Client: The target is a sulfur carrier required for molybdopterin biosynthesis, from Kickxellaceae, possibly one domain of it: MVSVKVLYFASARDAAKNLEYETVTLSEDTGPRMTSVVDAITRRHPGLAAVLQTAAFSHNQVYCSGDDLEDIQVKDGDEIGIIPPVSGG

The starting binder is a nanobody: QVQLQESGGGLVQPGGSLRLSCSASGSFPIIFRMGWYRQALGKQRELVANISFFGRIRYIDSVKGRFTISRDNAKNMVYLQMNSLKPEDTAVYFCNALPLGGPSSDPDAQYWGQGTQVTVSS

A model of the two together, with the target as the first chain:
């Protein structure tokens, strides 16, 4: 079991029932990655899918893009940020 | 489980156009990458084009400028507009999907349609 803390910012928080964060537990059977985390949270909060299309992400405070998520493995205790763009960009 | 259904194949003359569509159904919130592969008689299946949920697009060189891939994330549809078709484009075209959360090294993490025949012949 791998447990990670997901932080929701801005419109991601709105789409996640106003949670600032939540703990997500993942199976280890395929070596969970950032894509595994995003899949899990979108099953919990389907409204996140639209937010995620333009969001940036962080893994332990290091920014990454959506297309890089499949290459980043997650470990127990990791912290994942969901960071949509702010208006005015 | 993801199920893929292709449509839009057929017989067309050289220089013609076809538009392939693929719909995905099943229990998944996001399909990370959708795309098209093709297999000509006696040849290995090859990538044609793919597009990610986040918008990154890839084409093989032989189709650049002639084929356009697009997707509708809300409907889980992917499209391939094929213009200026040549006899060498003749193949069975397969829709492919990689759902979010499945590792790319797991064979069960990728899904394939049954294929649709495209034939370019005078």
């Amino acid at each position: 079991m791998v447990s990670v803390k997901v932080l929701y910012f801005a419109s991601a928080r709105d789409a996640a029932k106003n949670l600032e964060y939540e703990t997500v537990t993942l199976s280890e059977d395929t070596g969970p990655r950032m894509t595994s985390v995003v899949d899990a949270i979108t099953r919990r909060h389907p409204g996140l899918a639209a937010v995620l299309q333009t969001a940036a992400f962080s893994h332990n405070q290091v920014y990454c893009s959506g297309d890089d998520l499949e290459d980043i493995q997650v470990k127990d205790g990791d912290e994942i940020g969901i960071i949509p763009p702010v208006s005015g960009g | 489980q993801v199920q893929l259904q292709e449509s839009g194949g057929g017989l067309v003359q050289p220089g013609g156009s076809l538009r392939l569509s693929c719909s995905a159904s099943g229990s998944f919130p996001i399909i990370f990458r959708m795309g098209w592969y093709r297999q000509a008689l006696g040849k290995q299946r090859e990538l044609v084009a793919n597009i990610s949920f986040f918008g990154r697009i890839r084409y093989i060189d032989s189709v650049k400028g002639r084929f356009t891939i697009s997707r509708d994330n809300a409907k889980n549809m992917v499209y391939l507009q094929m213009n200026s078709l040549k006899p060498e484009d003749t193949a069975v075209y397969f829709c492919n999907a990689l759902p979010l959360g499945g590792p790319s090294s797991d064979p069960d993490a990728q899904y394939w349609g049954q294929g649709t025949q495209v034939t370019v012949s005078s």

Where does it sit?

Consultant: On a mostly helical surface, taking in target Thr35 to Arg43, Ala49 to Gln53 and the acidic stretch from Asp67 to Glu70, plus Phe57 on a strand. Numbering is sequential along each chain, not by an antibody scheme. Every structure and effect on binding here is computed, not measured.

Client: Does p.Phe53Leu, in CDR2, cost us any binding?

Consultant: Yes, a large predicted loss. The binder's Phe53 rests against target Leu52 and Gln53, and with leucine no reliable pose emerges. A smaller hydrophobic group apparently cannot replace the ring.

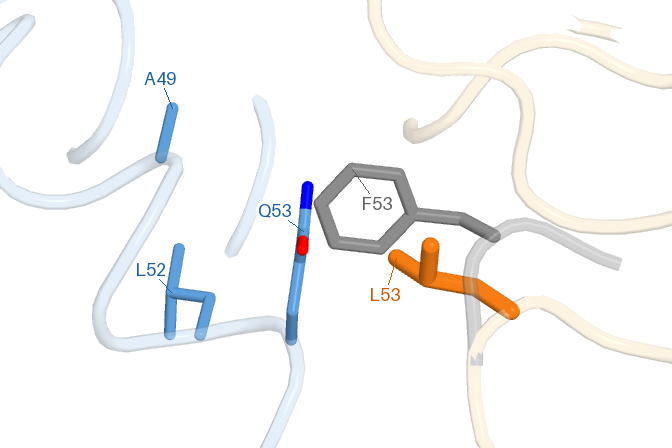
p.Phe53Leu near target Ala49, Leu52 and Gln53, with the old side chain gray, the new one orange and target residues blue. Dashes in these pictures mark polar contacts in a single prediction; the text follows the consensus of the predictions, so the two can differ.

Client: Imagine only p.Phe32Lys, in CDR1. How would affinity compare?

Consultant: Far lower, as modelled. Phe32 lies against target Asp67 and Glu70. Lysine might seem a natural partner for them, yet its placement is uncertain, suggesting that shape outweighs charge here.

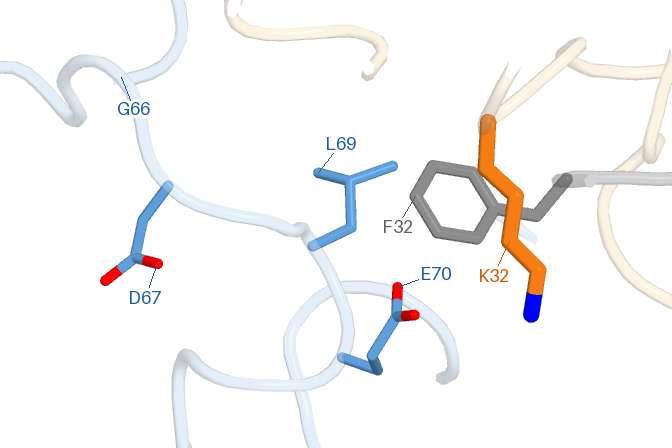
p.Phe32Lys with target Gly66, Asp67, Leu69 and Glu70.

Client: Does p.Arg56Met, in CDR2, compromise binding?

Consultant: Yes, severely, by prediction. Arg56 leans on target Asp67 and forms a salt bridge with it. Methionine is long but uncharged, and this candidate has no dependable pose.

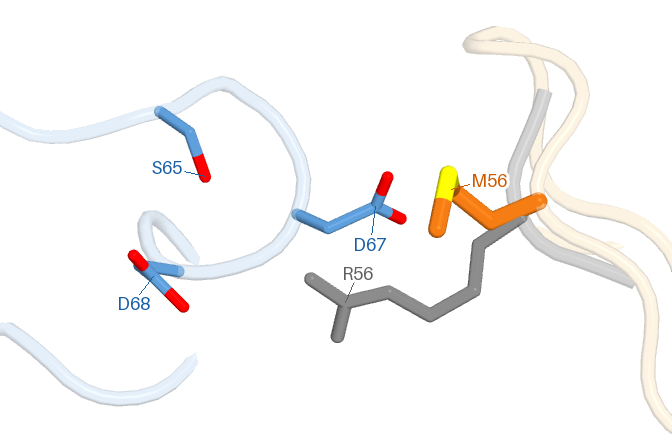
p.Arg56Met laid onto the earlier design's pose, with target Ser65, Asp67 and Asp68.

Client: Is there a cost to p.Gly101Ala, in CDR3?

Consultant: No, predicted binding rises greatly, making this the running best. Glycine only grazes target Thr35, Ser36 and Asp39, whereas alanine sits against Asp39. The binder also gains a backbone hydrogen bond from Leu100 to target Thr35, a contact from Pro107 to target Thr30, and a salt bridge from Asp108 to target Arg33. The methyl group may steady the whole loop.

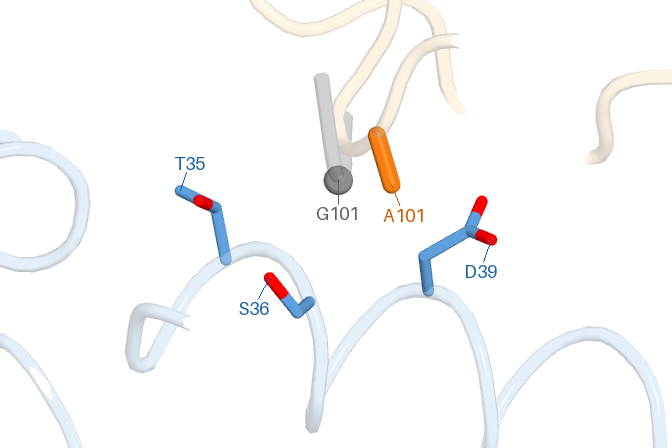
p.Gly101Ala with target Thr35, Ser36 and Asp39.

Client: Suppose we add p.Phe54His, in CDR2. How does affinity compare?

Consultant: It is predicted to be much lower. Phe54 now nestles against target Phe57, Gly66 and Leu69. Histidine gives no trustworthy pose, perhaps being too small and polar for that hydrophobic patch.

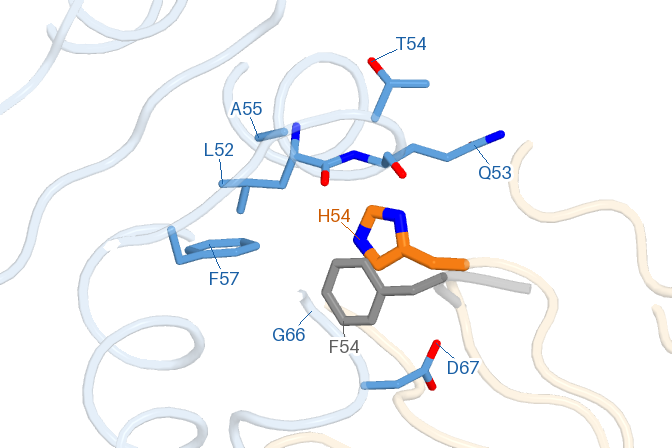
p.Phe54His laid onto the earlier design's pose, with target Leu52 to Ala55, Phe57, Gly66 and Asp67.

Client: Would p.Phe32Met compromise binding?

Consultant: Yes, heavily, in the prediction. The ring's contacts with target Asp67 and Glu70 give way to an uncertain pose, so hydrophobicity alone seems insufficient.

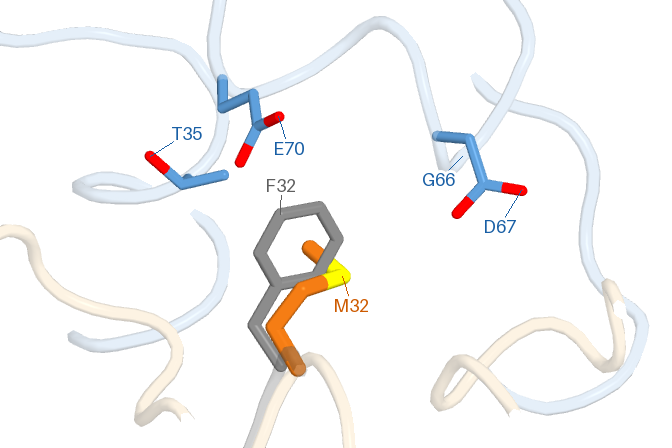
p.Phe32Met with target Thr35, Gly66, Asp67 and Glu70.

Client: Does p.Phe32Lys cost anything now that the binder has Ala101?

Consultant: Yes, the predicted loss is again large. With the ring gone from target Asp67 and Glu70, the pose remains unresolved despite the CDR3 change.

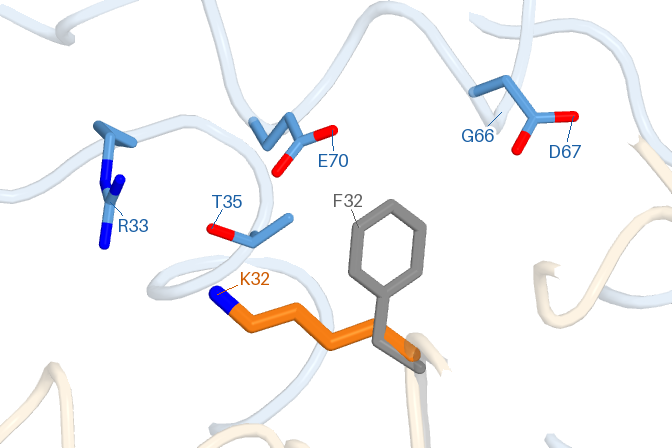
p.Phe32Lys laid onto the earlier design's pose, with target Arg33, Thr35, Gly66, Asp67 and Glu70.

Client: Picture the running best with just p.Ser52Gly, in CDR2. What happens to affinity?

Consultant: Computed affinity falls sharply. Ser52 hydrogen-bonds to target Asp67, while glycine makes no lasting contact. The missing hydroxyl is a likely cause, and the loop may also loosen.

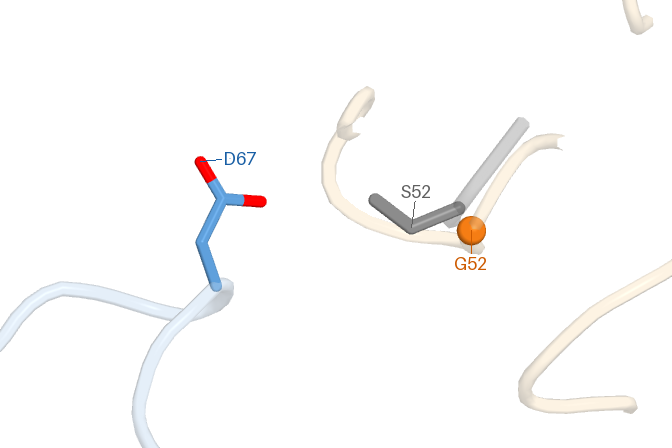
p.Ser52Gly with target Asp67.

Client: Does p.Ile30Leu, in CDR1, compromise binding?

Consultant: Yes, predicted binding is weaker. Ile30 fits against target Thr42 and Ala49, but leucine only brushes those two and Leu52. They are isomers, so the branch position probably decides the fit.

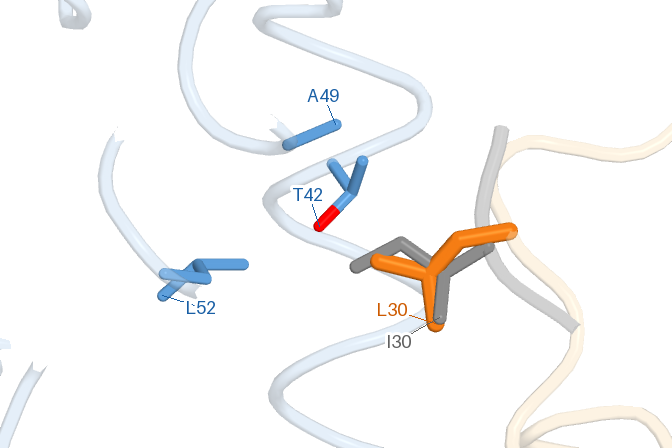
p.Ile30Leu with target Thr42, Ala49 and Leu52.

Client: Do we give up any binding with p.Arg56His?

Consultant: Yes, a great deal, as modelled. In the running best, Arg56 touches target Asp67 and salt-bridges to Asp68. Histidine, shorter and mostly neutral, keeps the Asp67 contact but loses the bridge. A new contact between the binder's Phe54 and target Gln53 does not compensate.

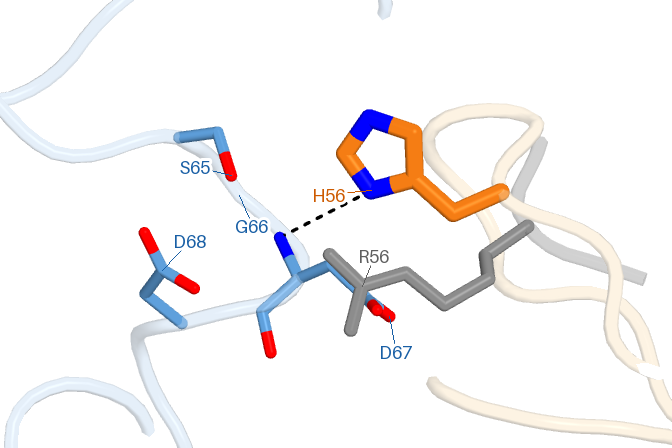
p.Arg56His with target Ser65, Gly66, Asp67 and Asp68.

Client: And how would a version with only p.Arg56Phe compare?

Consultant: Far lower in expected affinity, with no convincing pose. Phenylalanine cannot pair with target Asp68. Like methionine and histidine, it lacks the long, positively charged side chain that these aspartates seem to favor.

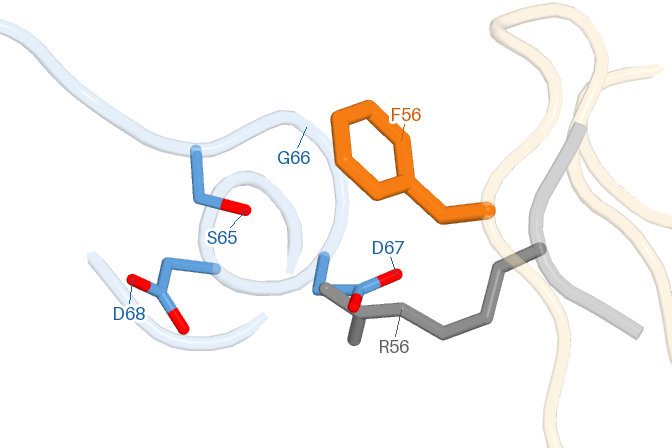
p.Arg56Phe with target Ser65, Gly66, Asp67 and Asp68.

Client: Does p.Leu100Ile, in CDR3, compromise binding?

Consultant: No, it is a predicted improvement and becomes the running best, alongside Ala101. Isoleucine keeps leucine's contacts with target Thr35, Val38 and Asp39, though not the backbone hydrogen bond to Thr35. The binder's Arg56 gains a salt bridge to target Asp67, its Phe54 trades target Leu69 for Gln53, and its Ile30 leaves target Ala49. These mixed shifts offer no clear explanation.

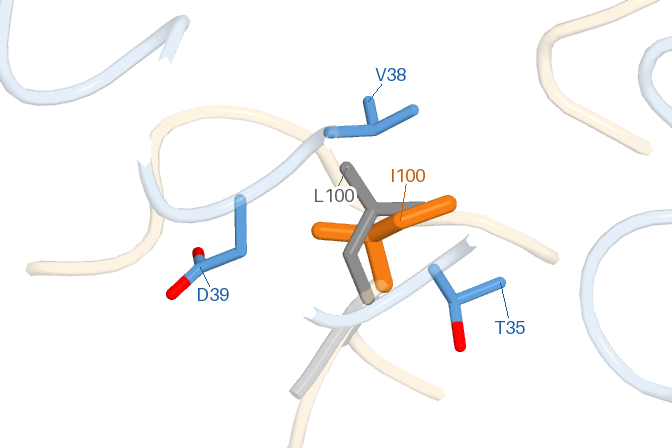
p.Leu100Ile with target Thr35, Val38 and Asp39.

Client: Does p.Ser27Phe, in CDR1, cost us anything?

Consultant: Yes, the computed loss is large. The binder's Ser27 hydrogen-bonds through its backbone to target Arg43, and the candidate cannot be placed with confidence. Phenylalanine has the same backbone atoms, so that contact does not explain it; the bulk may disturb the loop.

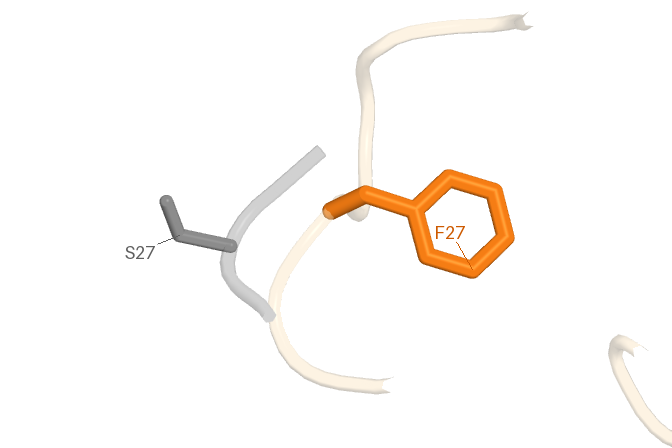
p.Ser27Phe laid onto the earlier design's pose, with no target residue close enough to draw.

Client: Imagine p.Ser104Arg alone, in CDR3. Where does affinity land?

Consultant: Roughly unchanged, by prediction, so the running best stands. Serine skims target Thr30, while arginine reaches the backbone of target Ser27 with a hydrogen bond and target Asp29 with a salt bridge. Such peripheral bonds may barely repay the cost of ordering a flexible side chain.

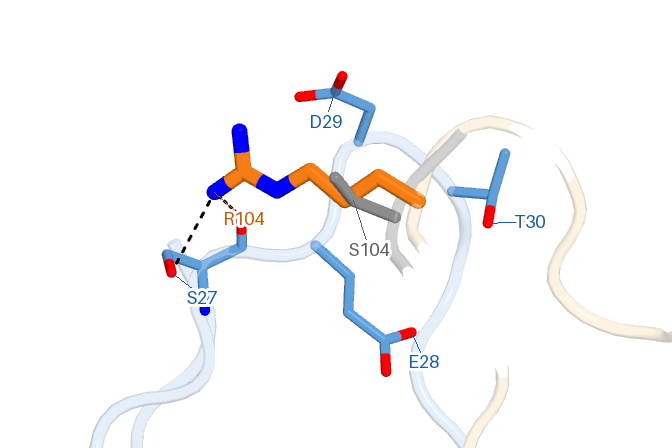
p.Ser104Arg with target Ser27, Glu28, Asp29 and Thr30.

Client: Is binding compromised by p.Phe32Thr?

Consultant: Yes, greatly, in the modelling. Threonine gives no settled pose where the ring meets target Asp67 and Glu70. Together with lysine and methionine, this points to a need for a broad, flat side chain.

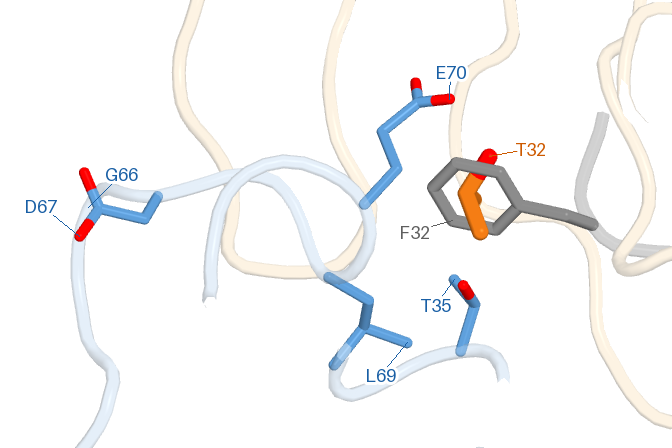
p.Phe32Thr with target Thr35, Gly66, Asp67, Leu69 and Glu70.

Client: Is there a price for p.Pro29Val, in CDR1?

Consultant: No, predicted binding holds about level, and the running best stays. Valine keeps proline's contacts with target Thr42 and Arg43 and adds Asp39, but a nonpolar group probably gains little beside a carboxylate.

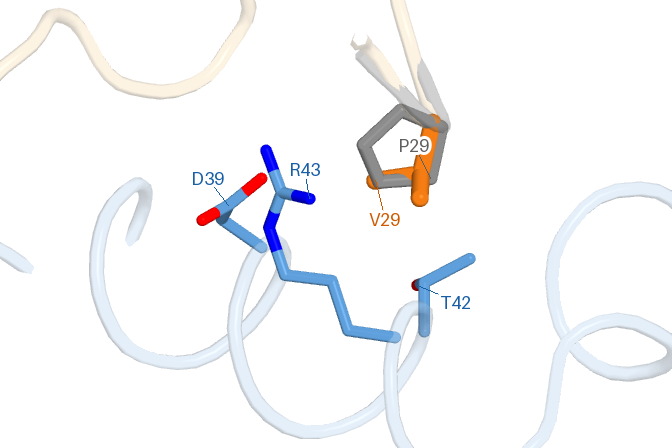
p.Pro29Val with target Asp39, Thr42 and Arg43.

Client: Suppose the only difference is p.Ser52Asp. How does affinity compare?

Consultant: Much lower, as computed, with the pose in doubt. Serine's hydrogen bond to target Asp67 would be replaced by two facing negative charges, which probably repel.

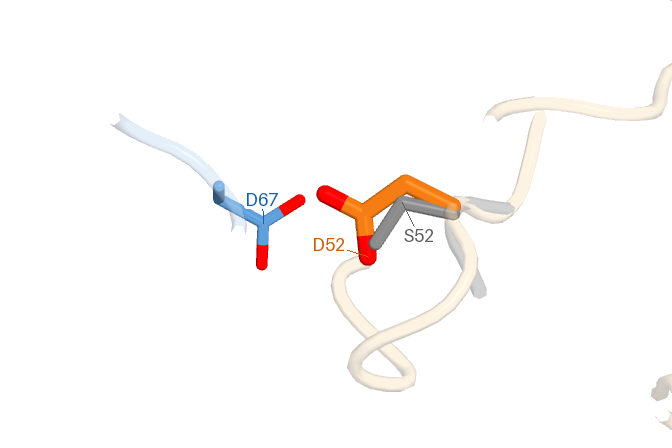
p.Ser52Asp laid onto the earlier design's pose, with target Asp67.

Client: Does p.Pro29Ser compromise binding?

Consultant: No, predicted binding improves, and it joins Ala101 and Ile100 in the running best. Serine keeps proline's contact with target Thr42, gives up Arg43 and hydrogen-bonds to Asp39. The binder's Phe54 also regains target Leu69. Since valine reaches Asp39 without benefit, the hydrogen bond plausibly makes the difference.

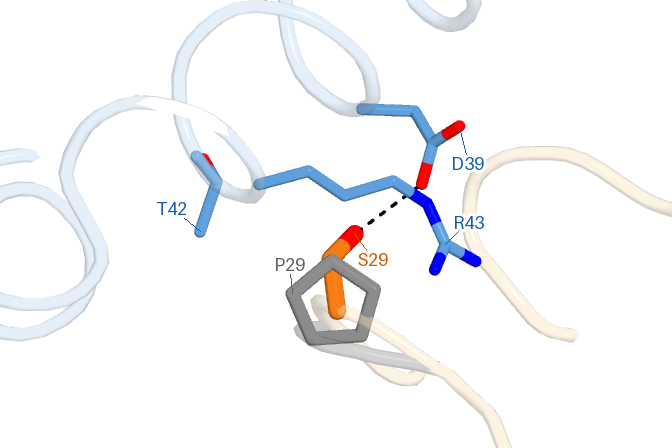
p.Pro29Ser with target Asp39, Thr42 and Arg43.

Client: Does p.Phe53Leu cost binding on this background?

Consultant: Yes, a large predicted loss. Phe53 spans target Ala49, Leu52 and Gln53, whereas leucine just grazes Gln53. The binder's Ser29 picks up target Arg43, but its Ile30 loses target Thr42 and its Phe54 loses target Leu69. The ring may help seat its neighbours.

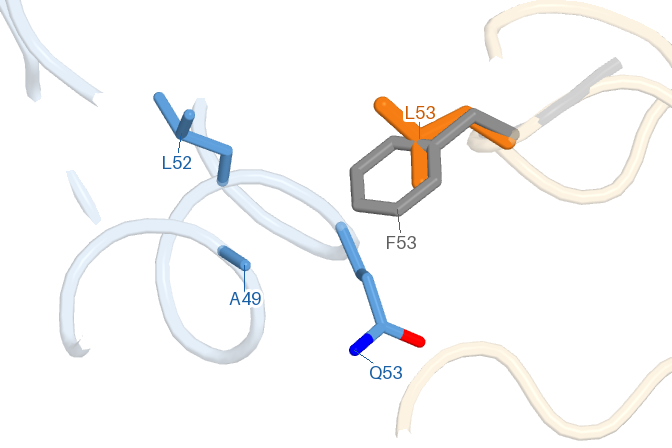
p.Phe53Leu with target Ala49, Leu52 and Gln53.

Client: Which design comes out best overall?

Consultant: The one with p.Pro29Ser/p.Leu100Ile/p.Gly101Ala, predicted to bind far better than the start, with a confidently modelled interface: QVQLQESGGGLVQPGGSLRLSCSASGSFSIIFRMGWYRQALGKQRELVANISFFGRIRYIDSVKGRFTISRDNAKNMVYLQMNSLKPEDTAVYFCNALPIAGPSSDPDAQYWGQGTQVTVSS

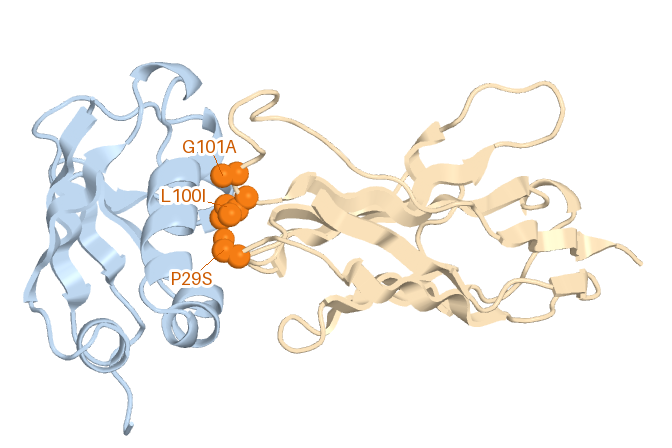
The final complex, with the target pale blue, the binder pale orange and side chains that differ from the start as orange spheres.

Client: So what does this target want from a binder?

Consultant: The predictions favor three phenylalanines on the binder: Phe32 against target Asp67 and Glu70, Phe53 across target Ala49, Leu52 and Gln53, and Phe54 beside target Phe57 and Leu69. Around target Asp67 they favor a hydroxyl at binder position 52 and an arginine at 56, which also reaches Asp68.

Along the target helix bearing Asp39, they favor a small hydrogen-bond donor at binder position 29, isoleucine over leucine at 30 and 100, and alanine over glycine at 101. The final model also has salt bridges from binder Arg33 to target Glu70 and binder Asp108 to target Arg33, and a hydrogen bond from framework Asn73 to target Gln53, though no candidate tests those positions.

They argue against swapping the rings for aliphatic or polar side chains, removing the charge at binder position 56, and putting glycine or an acid at 52 or a bulky ring at 27. An extra salt bridge from position 104 brings no clear predicted gain.